The target is dynein light chain from Oligohymenophorea.

Target sequence: MNHEPEVKATDMEEDMIKRVKEIAINAVKEYKQEKQIAHYIKYEFDKIDGYGWNCIVGRNFGSHIIHQTKKYIFFKINELCLLLWKA

Starting nanobody, numbered sequentially along the chain: EVQLVESGGGVVQPGGSLRLSCAASGFTVSSRNMYWYRQAAGIERELIATILTTGFIIYVDSVKGRFTISRDNSENTMYLQMNSLRAEDTGLYYCARPGGPDYDGDYWGQGTLVTVSS

A model of the two together, with the target as the first chain:
């Protein structure tokens, strides 16, 4: 079964991408509702990289956002699309 | 009821080592993400190490290579092994775990004091 996150777009460095993947895998294991997954990921990133993170989790959405340099990632886990950024 | 109790703090010379313990009750240490924080006088509380339920570990750069976080499920205890201690490591060390999914706030211990003598 493929639960590995598939990165679609990012300007993050490799270490940060690894953290995103590990935290997101943990989030989808712990929670079923999209808003809870988004809250968990945002909450953990606020702890490890400072306040100001935002997360959208859903199956089909468009986005247009402003983000800090190297603080943006869009990725998928199975059918879920996850957008994480620090404004 | 969730409780966290830190121990193992003390006075140590620069270059020395200490192992901190965080004894948990009311939950299993492996069932939640767990954190170590520290707070020096006049500074905001600082996250220094995280261990996820999967076992993935994140350190801040200032302690990477010197500190090691671990868990012992048989004793329901999280540890922080601190090596090559420096004066700037002096502070009150707390363990913590996250609140529920509705964000009720984290659970904290009382802290254990680490003093690295000059």
């Amino acid at each position: 079964m493929n639960h590995e996150p598939e990165v679609k777009a990012t300007d993050m460095e490799e270490d940060m991408i690894k953290r995103v993947k590990e935290i997101a895998i943990n989030a989808v294991k712990e929670y079923k509702q999209e808003k809870q997954i988004a809250h968990y990921i945002k909450y953990e990133f606020d702890k490890i990289d400072g306040y100001g993170w935002n997360c959208i989790v859903g199956r089909n959405f468009g986005s247009h956002i402003i983000h800090q340099t190297k603080k943006y990632i869009f990725f998928k886990i199975n059918e879920l699309c996850l957008l994480l950024w620090k404004a | 009821e969730v409780q966290l109790v830190e121990s193992g703090g003390g006075v140590v010379q620069p270059g020395g080592s200490l192992r901190l313990s965080c004894a948990a009750s009311g939950f299993t240490v492996s069932s939640r993400n767990m954190y170590w924080y520290r707070q020096a006088a006049g500074i905001e509380r600082e996250l220094i190490a995280t261990i996820l339920t999967t076992g993935f570990i994140i350190y801040v750069d200032s302690v990477k290579g010197r500190f090691t976080i671990s868990r012992d499920n048989s004793e329901n205890t999280m540890y922080l092994q601190m090596n090559s201690l420096r004066a700037e490591d002096t502070g009150l060390y707390y363990c913590a775990r996250p609140g529920g999914p509705d964000y009720d706030g984290d659970y904290w211990g009382q802290g254990t004091l680490v003093t690295v003598s000059s």

All structures and binding effects here are model predictions, and experiments might show otherwise.

The first variant is L52E+Y103T. The binder's Leu52, in CDR2, rests against target Glu22 and Ile23, while Tyr103, in CDR3, lies against target His39 and Tyr43. The pair ranks far lower than the starting sequence, which remains the parent sequence. No reliable pose emerges, but placing a carboxylate beside target Glu22 plausibly trades hydrophobic contact for repulsion.

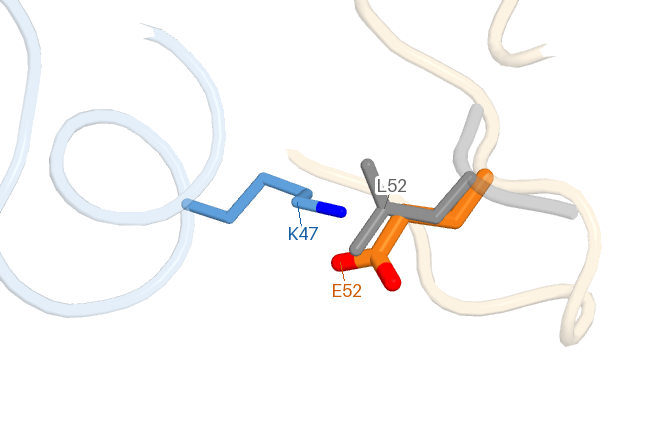
L52E near target Lys47, with the old binder overlaid on the new pose (old side chain gray, new orange, target blue). Only one of the repeated predictions is pictured each time, with dashes for its possible hydrogen bonds; the description keeps to bonds found in a majority of the models.

T53I replaces a CDR2 threonine that hydrogen-bonds to target Asn26. This variant is predicted to bind worse. Its placement is uncertain, so contacts cannot explain the drop.

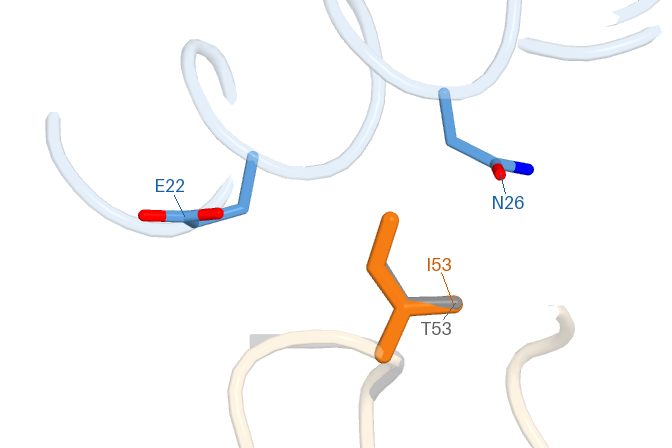
T53I with target Glu22 and Asn26, the old binder overlaid on the new pose.

In S31K+N33H+T53N+D102Q, CDR1's Asn33 starts out hydrogen-bonded to target Asn26, Tyr40 and Glu44, and Thr53 to that same Asn26. Binder Ser31 and Asp102 only graze target Glu30 and His39, respectively. The variant ranks far lower and has no dependable pose. Disturbing the hydrogen-bond network is one possible cause.

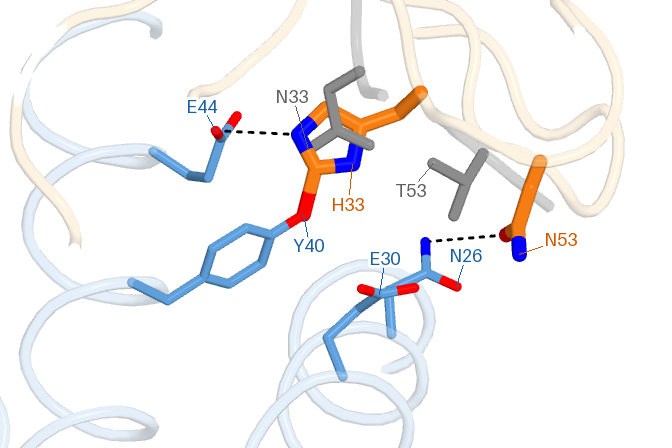
N33H+T53N with target Asn26, Glu30, Tyr40 and Glu44.

N33Q+T53I+G99R+P101A changes those two hydrogen-bonding residues along with two in CDR3: Gly99 brushes target Tyr43, and Pro101 leans on target Tyr31 while its backbone bonds to His39. Predicted binding is far better, and this becomes the parent sequence. Binder Gln33 keeps the bonds to target Tyr40 and Glu44 and adds packing against Tyr40, perhaps through its extra length. Ile53 meets target Glu30 and bonds to Asn26 through its backbone, Ala101 sits against target Tyr31 and Gln36, and Arg99 finds no lasting partner. T53I alone ranked lower, so context seems to matter, and no single edit can take the credit.

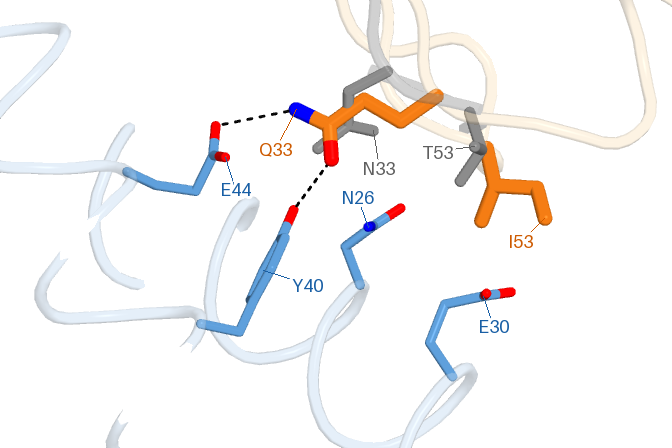
N33Q+T53I with target Asn26, Glu30, Tyr40 and Glu44.

V29I+Q33S+I53S+D104P shortens the new Gln33 and Ile53, which lie against target Tyr40 and Glu30, and changes two binder residues without stable contacts. It ranks far lower than the parent sequence. Both serines hydrogen-bond to target Asn26 and Glu30, and Ser33 still bonds to target Tyr40, but the Glu44 bond and the packing at both positions disappear. New polar contacts apparently need not repay the loss of a close fit.

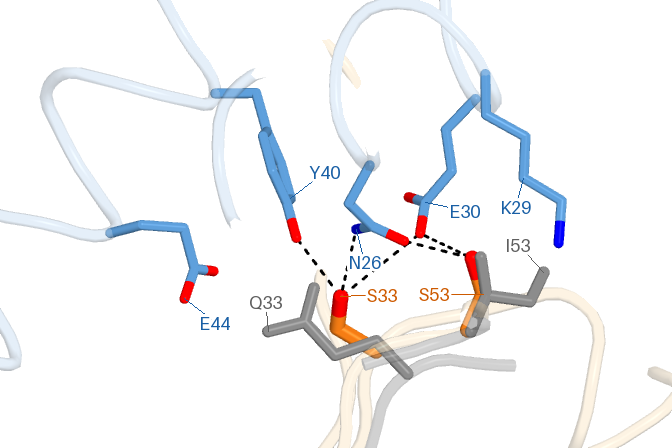
Q33S+I53S with target Asn26, Lys29, Glu30, Tyr40 and Glu44.

Next comes F56K+I58F+A101F+D104H. In CDR2, Phe56 covers target Lys18 and Glu22, and Ile58 nestles among target Arg19, Ile23 and Ile48. Ala101 touches target Tyr31 and Gln36, while Asp104 has no regular partner. The variant is predicted to bind far worse. On the target, Lys56 retains only Glu22, Phe101 retains only Gln36, and Phe58 meets Arg19 and Glu22 but neither isoleucine. Binder Leu52 also leaves target Ile23, suggesting that a hydrophobic patch is less well covered.

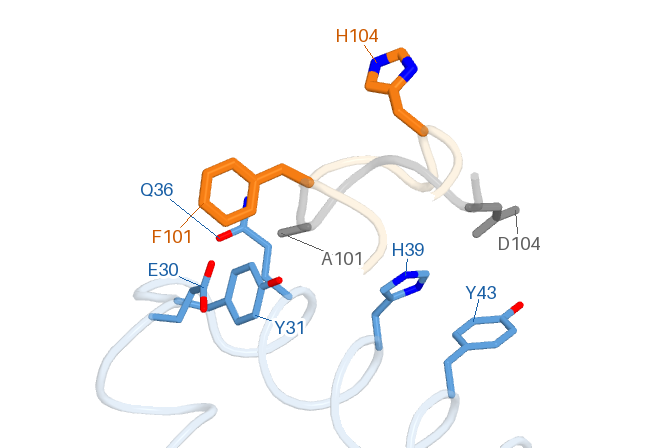
A101F+D104H with target Glu30, Tyr31, Gln36, His39 and Tyr43.

P98H alters a CDR3 proline that has no consistent target contact in the parent sequence. It ranks higher and is carried forward. His98 hydrogen-bonds to target Tyr31 and packs against Tyr40, while framework Leu47 regains contact with target Ile48. Histidine probably suits this pair of tyrosines because one compact ring offers both a flat face and hydrogen-bonding nitrogens.

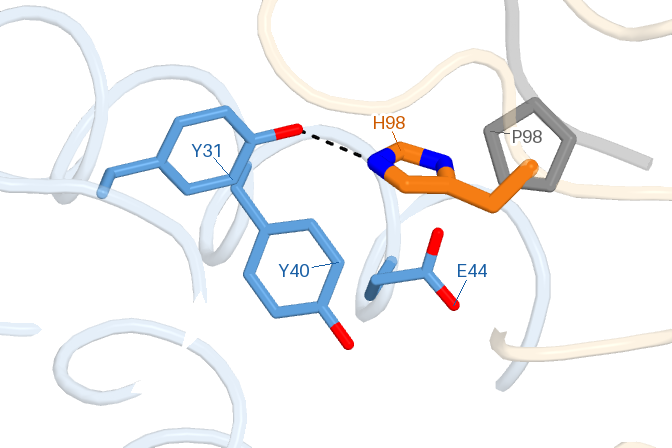
P98H with target Tyr31, Tyr40 and Glu44.

Q33Y+T54V+H98Y+Y103H replaces Gln33, bonded to target Tyr40 and Glu44, and His98, bonded to target Tyr31. Binder Thr54 only skims the target helix around Asn26, as Tyr103 skims target Gln36 and His39. Predicted binding is far worse, with no trustworthy pose. Two larger rings may crowd the space around target Tyr40.

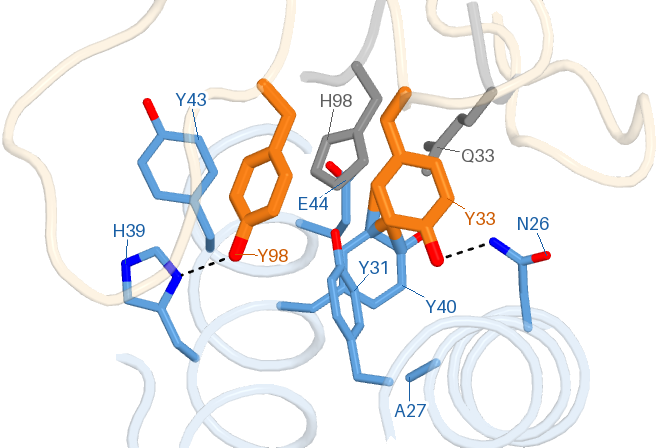
Q33Y+H98Y with target Asn26, Tyr31, His39, Tyr40, Tyr43 and Glu44.

F56R swaps out the ring lying across target Lys18 and Glu22. This single edit ranks far lower. Arg56 forms a salt bridge with target Glu22 but also brings its positive charge close to Lys18. Charged side chains have hydrocarbon stems, and phenylalanine likely benefits from covering these without repelling either tip.

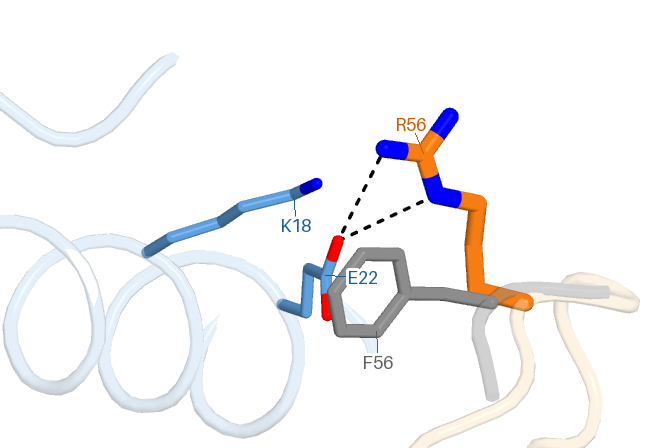
F56R with target Lys18 and Glu22.

F56Q+G100M removes the same ring from target Lys18 and Glu22 and changes CDR3's Gly100, whose backbone bonds to target Tyr31. The pair is predicted to bind far worse and cannot be placed reliably. Lost aromatic packing, a loop that needs glycine's flexibility, or both could be responsible.

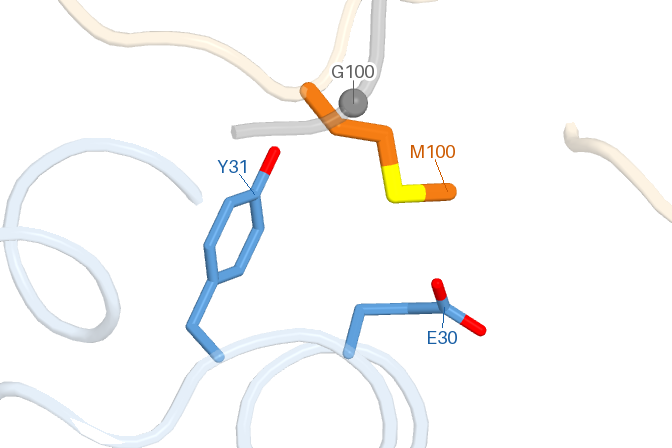
G100M with target Glu30 and Tyr31.

A101F, now alone, enlarges an alanine resting on target Tyr31. The ranking is essentially unchanged, and the parent sequence keeps alanine. Phe101 lies against target Gln36 instead, possibly an even exchange. This suggests that the other edits drove the earlier drop involving A101F.

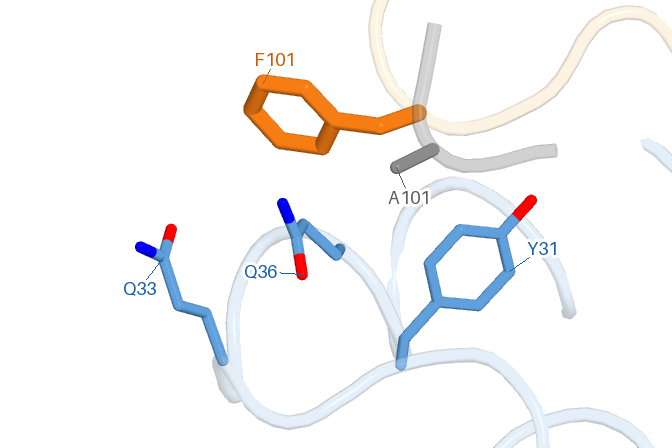
A101F with target Tyr31, Gln33 and Gln36.

Y103T+G105D edits two CDR3 residues: Tyr103 lightly touches target Gln36 and His39, and Gly105 has no persistent contact. The variant ranks higher and becomes the parent sequence. Thr103 only grazes target His39 and Asp105 gains no steady partner, so the contacts do not explain the improvement.

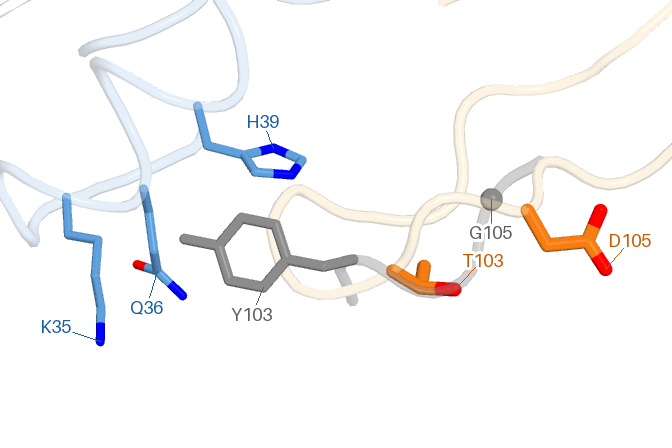
Y103T+G105D with target Lys35, Gln36 and His39.

Y35F+L52R+Y59F+A101T spans all three loops. CDR1's Tyr35 hydrogen-bonds to target Glu44 and Lys47, and Leu52 fits against target Glu22, Ile23 and Asn26. Backbone bonds link Tyr59 to target Arg19, and Ala101 to target Tyr31 and His39. The combination ranks far lower, without a convincing pose. Phenylalanine lacks Tyr35's hydroxyl and arginine puts charge where leucine packed, either of which could hurt.

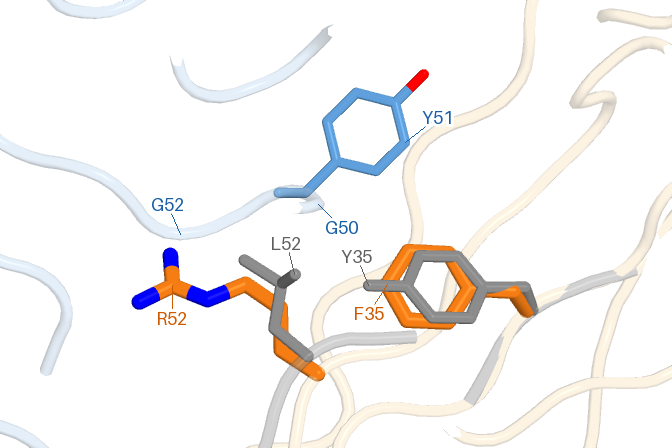
Y35F+L52R with target Gly50, Tyr51 and Gly52, the old binder overlaid on the new pose.

L52R+F56Y changes two CDR2 side chains that both press on target Glu22. Binding is predicted to be far worse, and the pose is again uncertain. L52R, shared with the previous variant, is the likelier culprit, although the hydroxyl added at binder position 56 cannot be cleared.

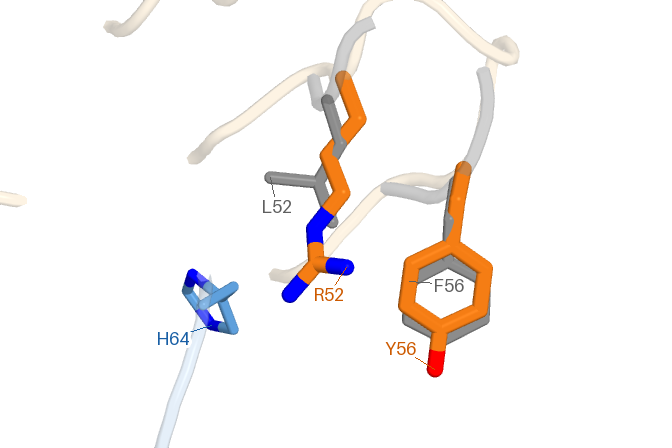
L52R+F56Y with target His64, the old binder overlaid on the new pose.

Y35R+L52P+I53P+F56L replaces the tyrosine bonded to target Glu44 and Lys47, plus three residues lining the target helix from Lys18 to Lys29. It ranks far lower. Arg35 makes a salt bridge to target Glu44 but sits near the like-charged Lys47. Both prolines make only glancing contact, though Leu56 reaches target Glu22, Ile25 and Asn26. Lost CDR2 packing and mixed electrostatics probably both contribute.

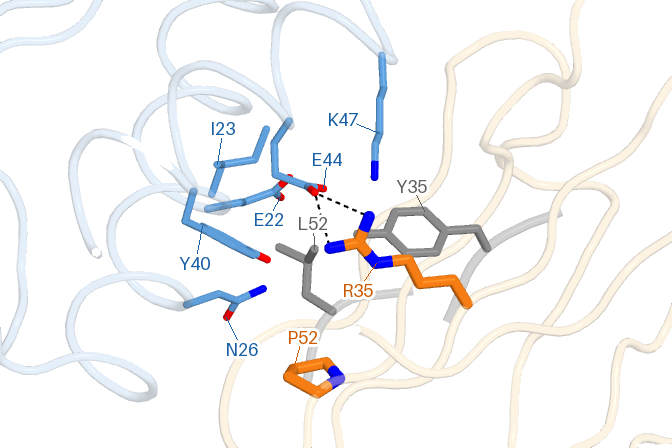
Y35R+L52P with target Glu22, Ile23, Asn26, Tyr40, Glu44 and Lys47.

In Q33G+Y59L+A101G+D106E, the outgoing Gln33 bonds to target Tyr40 and Glu44, Tyr59 to target Arg19, and Ala101 to target Tyr31 and His39. CDR3's Asp106 forms a salt bridge with target Lys47. This variant is predicted to bind far worse. Glu106 keeps that bridge and adds target Tyr43, but the other three positions lose their former bonds, with Gly33 bonding to target Glu30 instead. Two glycines may remove too much packing and loosen the loops.

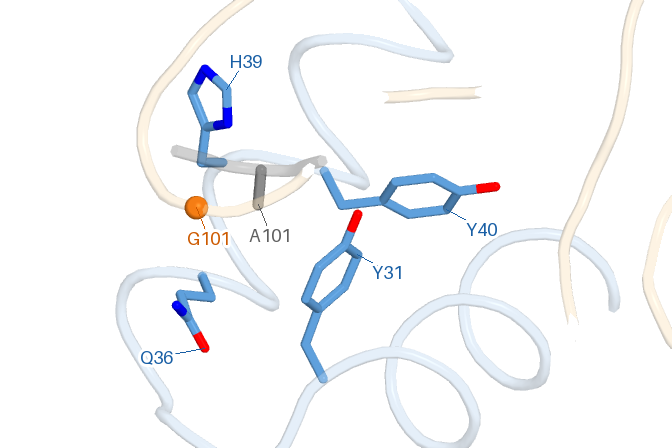
A101G with target Tyr31, Gln36, His39 and Tyr40.

Y35W+F56S+I58T+Y59L alters Tyr35, the partner of target Glu44 and Lys47, and a CDR2 stretch contacting target Lys18, Arg19, Glu22, Ile23 and Ile48. The result ranks far lower, with no well-defined pose. Tryptophan may be too bulky, while serine and threonine offer less nonpolar surface.

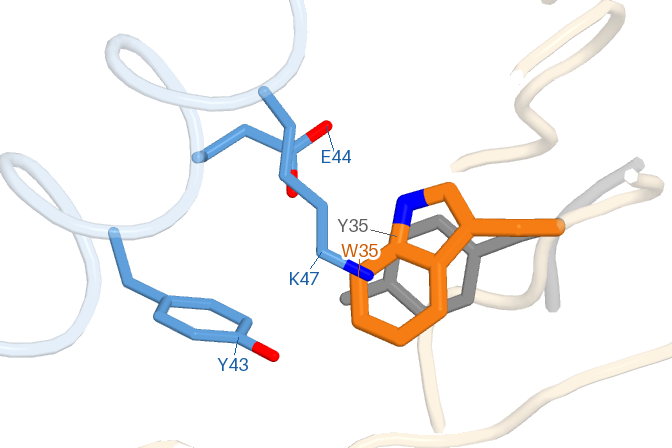
Y35W with target Tyr43, Glu44 and Lys47.

Q33I+F56D exchanges the amide bonded to target Tyr40 and Glu44 and the ring covering target Lys18 and Glu22. Predicted binding is far worse. Ile33 touches target Ile23 and Glu44, but its side chain cannot hydrogen-bond. Asp56 pairs with target Lys18 while approaching the negative Glu22. This mirrors F56R: either charge seems to attract one neighbour and repel the other.

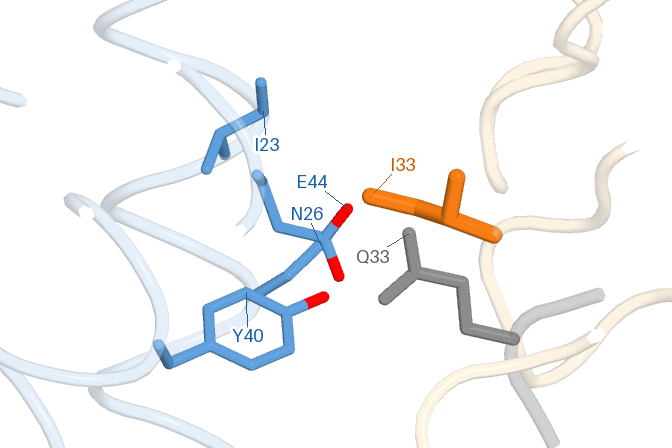
Q33I with target Ile23, Asn26, Tyr40 and Glu44.

T103K changes a threonine that just brushes target His39. It ranks about level with the parent sequence and is not kept. Lys103 makes no sustained target contact, which probably explains why its charge matters little.

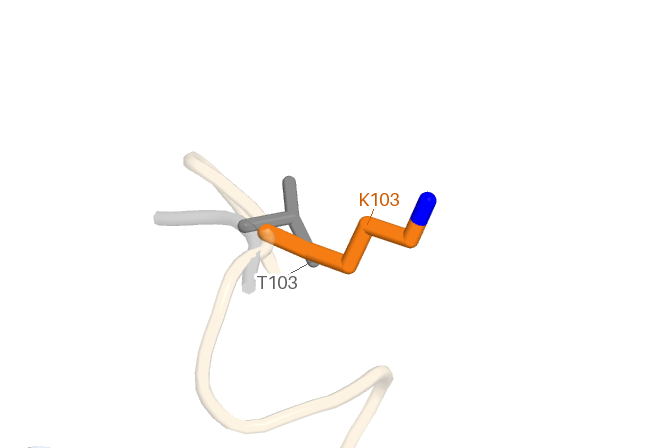
T103K, with no target residue close enough to draw.

The best design carries N33Q+T53I+P98H+G99R+P101A+Y103T+G105D. It has a confidently modelled interface and is predicted to bind far better than the starting nanobody.

Final sequence: EVQLVESGGGVVQPGGSLRLSCAASGFTVSSRQMYWYRQAAGIERELIATILITGFIIYVDSVKGRFTISRDNSENTMYLQMNSLRAEDTGLYYCARHRGADTDDDYWGQGTLVTVSS

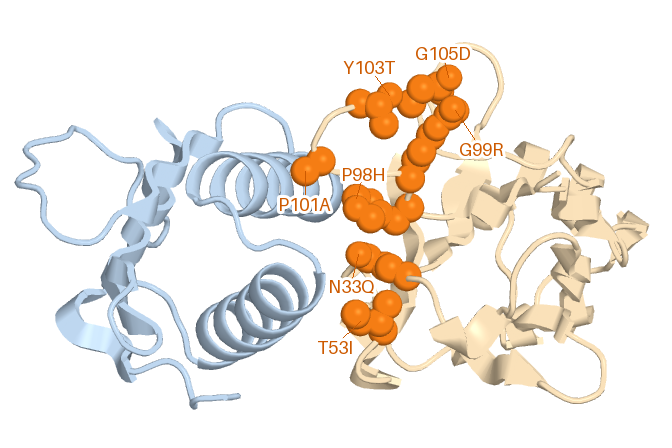
The final complex, with the target pale blue, the binder pale orange and the changed side chains as orange spheres.

Against this target, the predictions favor side chains that both pack and hydrogen-bond around its Tyr31, Tyr40 and Glu44: glutamine at binder position 33, tyrosine at 35 and histidine at 98, the last supported by a single edit. Along the target helix from Lys18 to Lys29, they favor nonpolar CDR2 residues, namely Leu52, Phe56 and Ile58, with Ile53 supported only in combination. Binder Leu47 and Ile58 cover target Ile48, acidic Asp61 and Asp106 pair with target Arg19 and Lys47, and a small Ala101 suffices beside target Tyr31. Binder position 103 appears tolerant.

The predictions disfavor charge at binder position 56, where opposite target charges lie side by side. With less certainty, because those edits came in groups, they also argue against charge or proline at 52, replacing Tyr35 or Ile58, and tiny, bulky or purely hydrophobic residues at 33.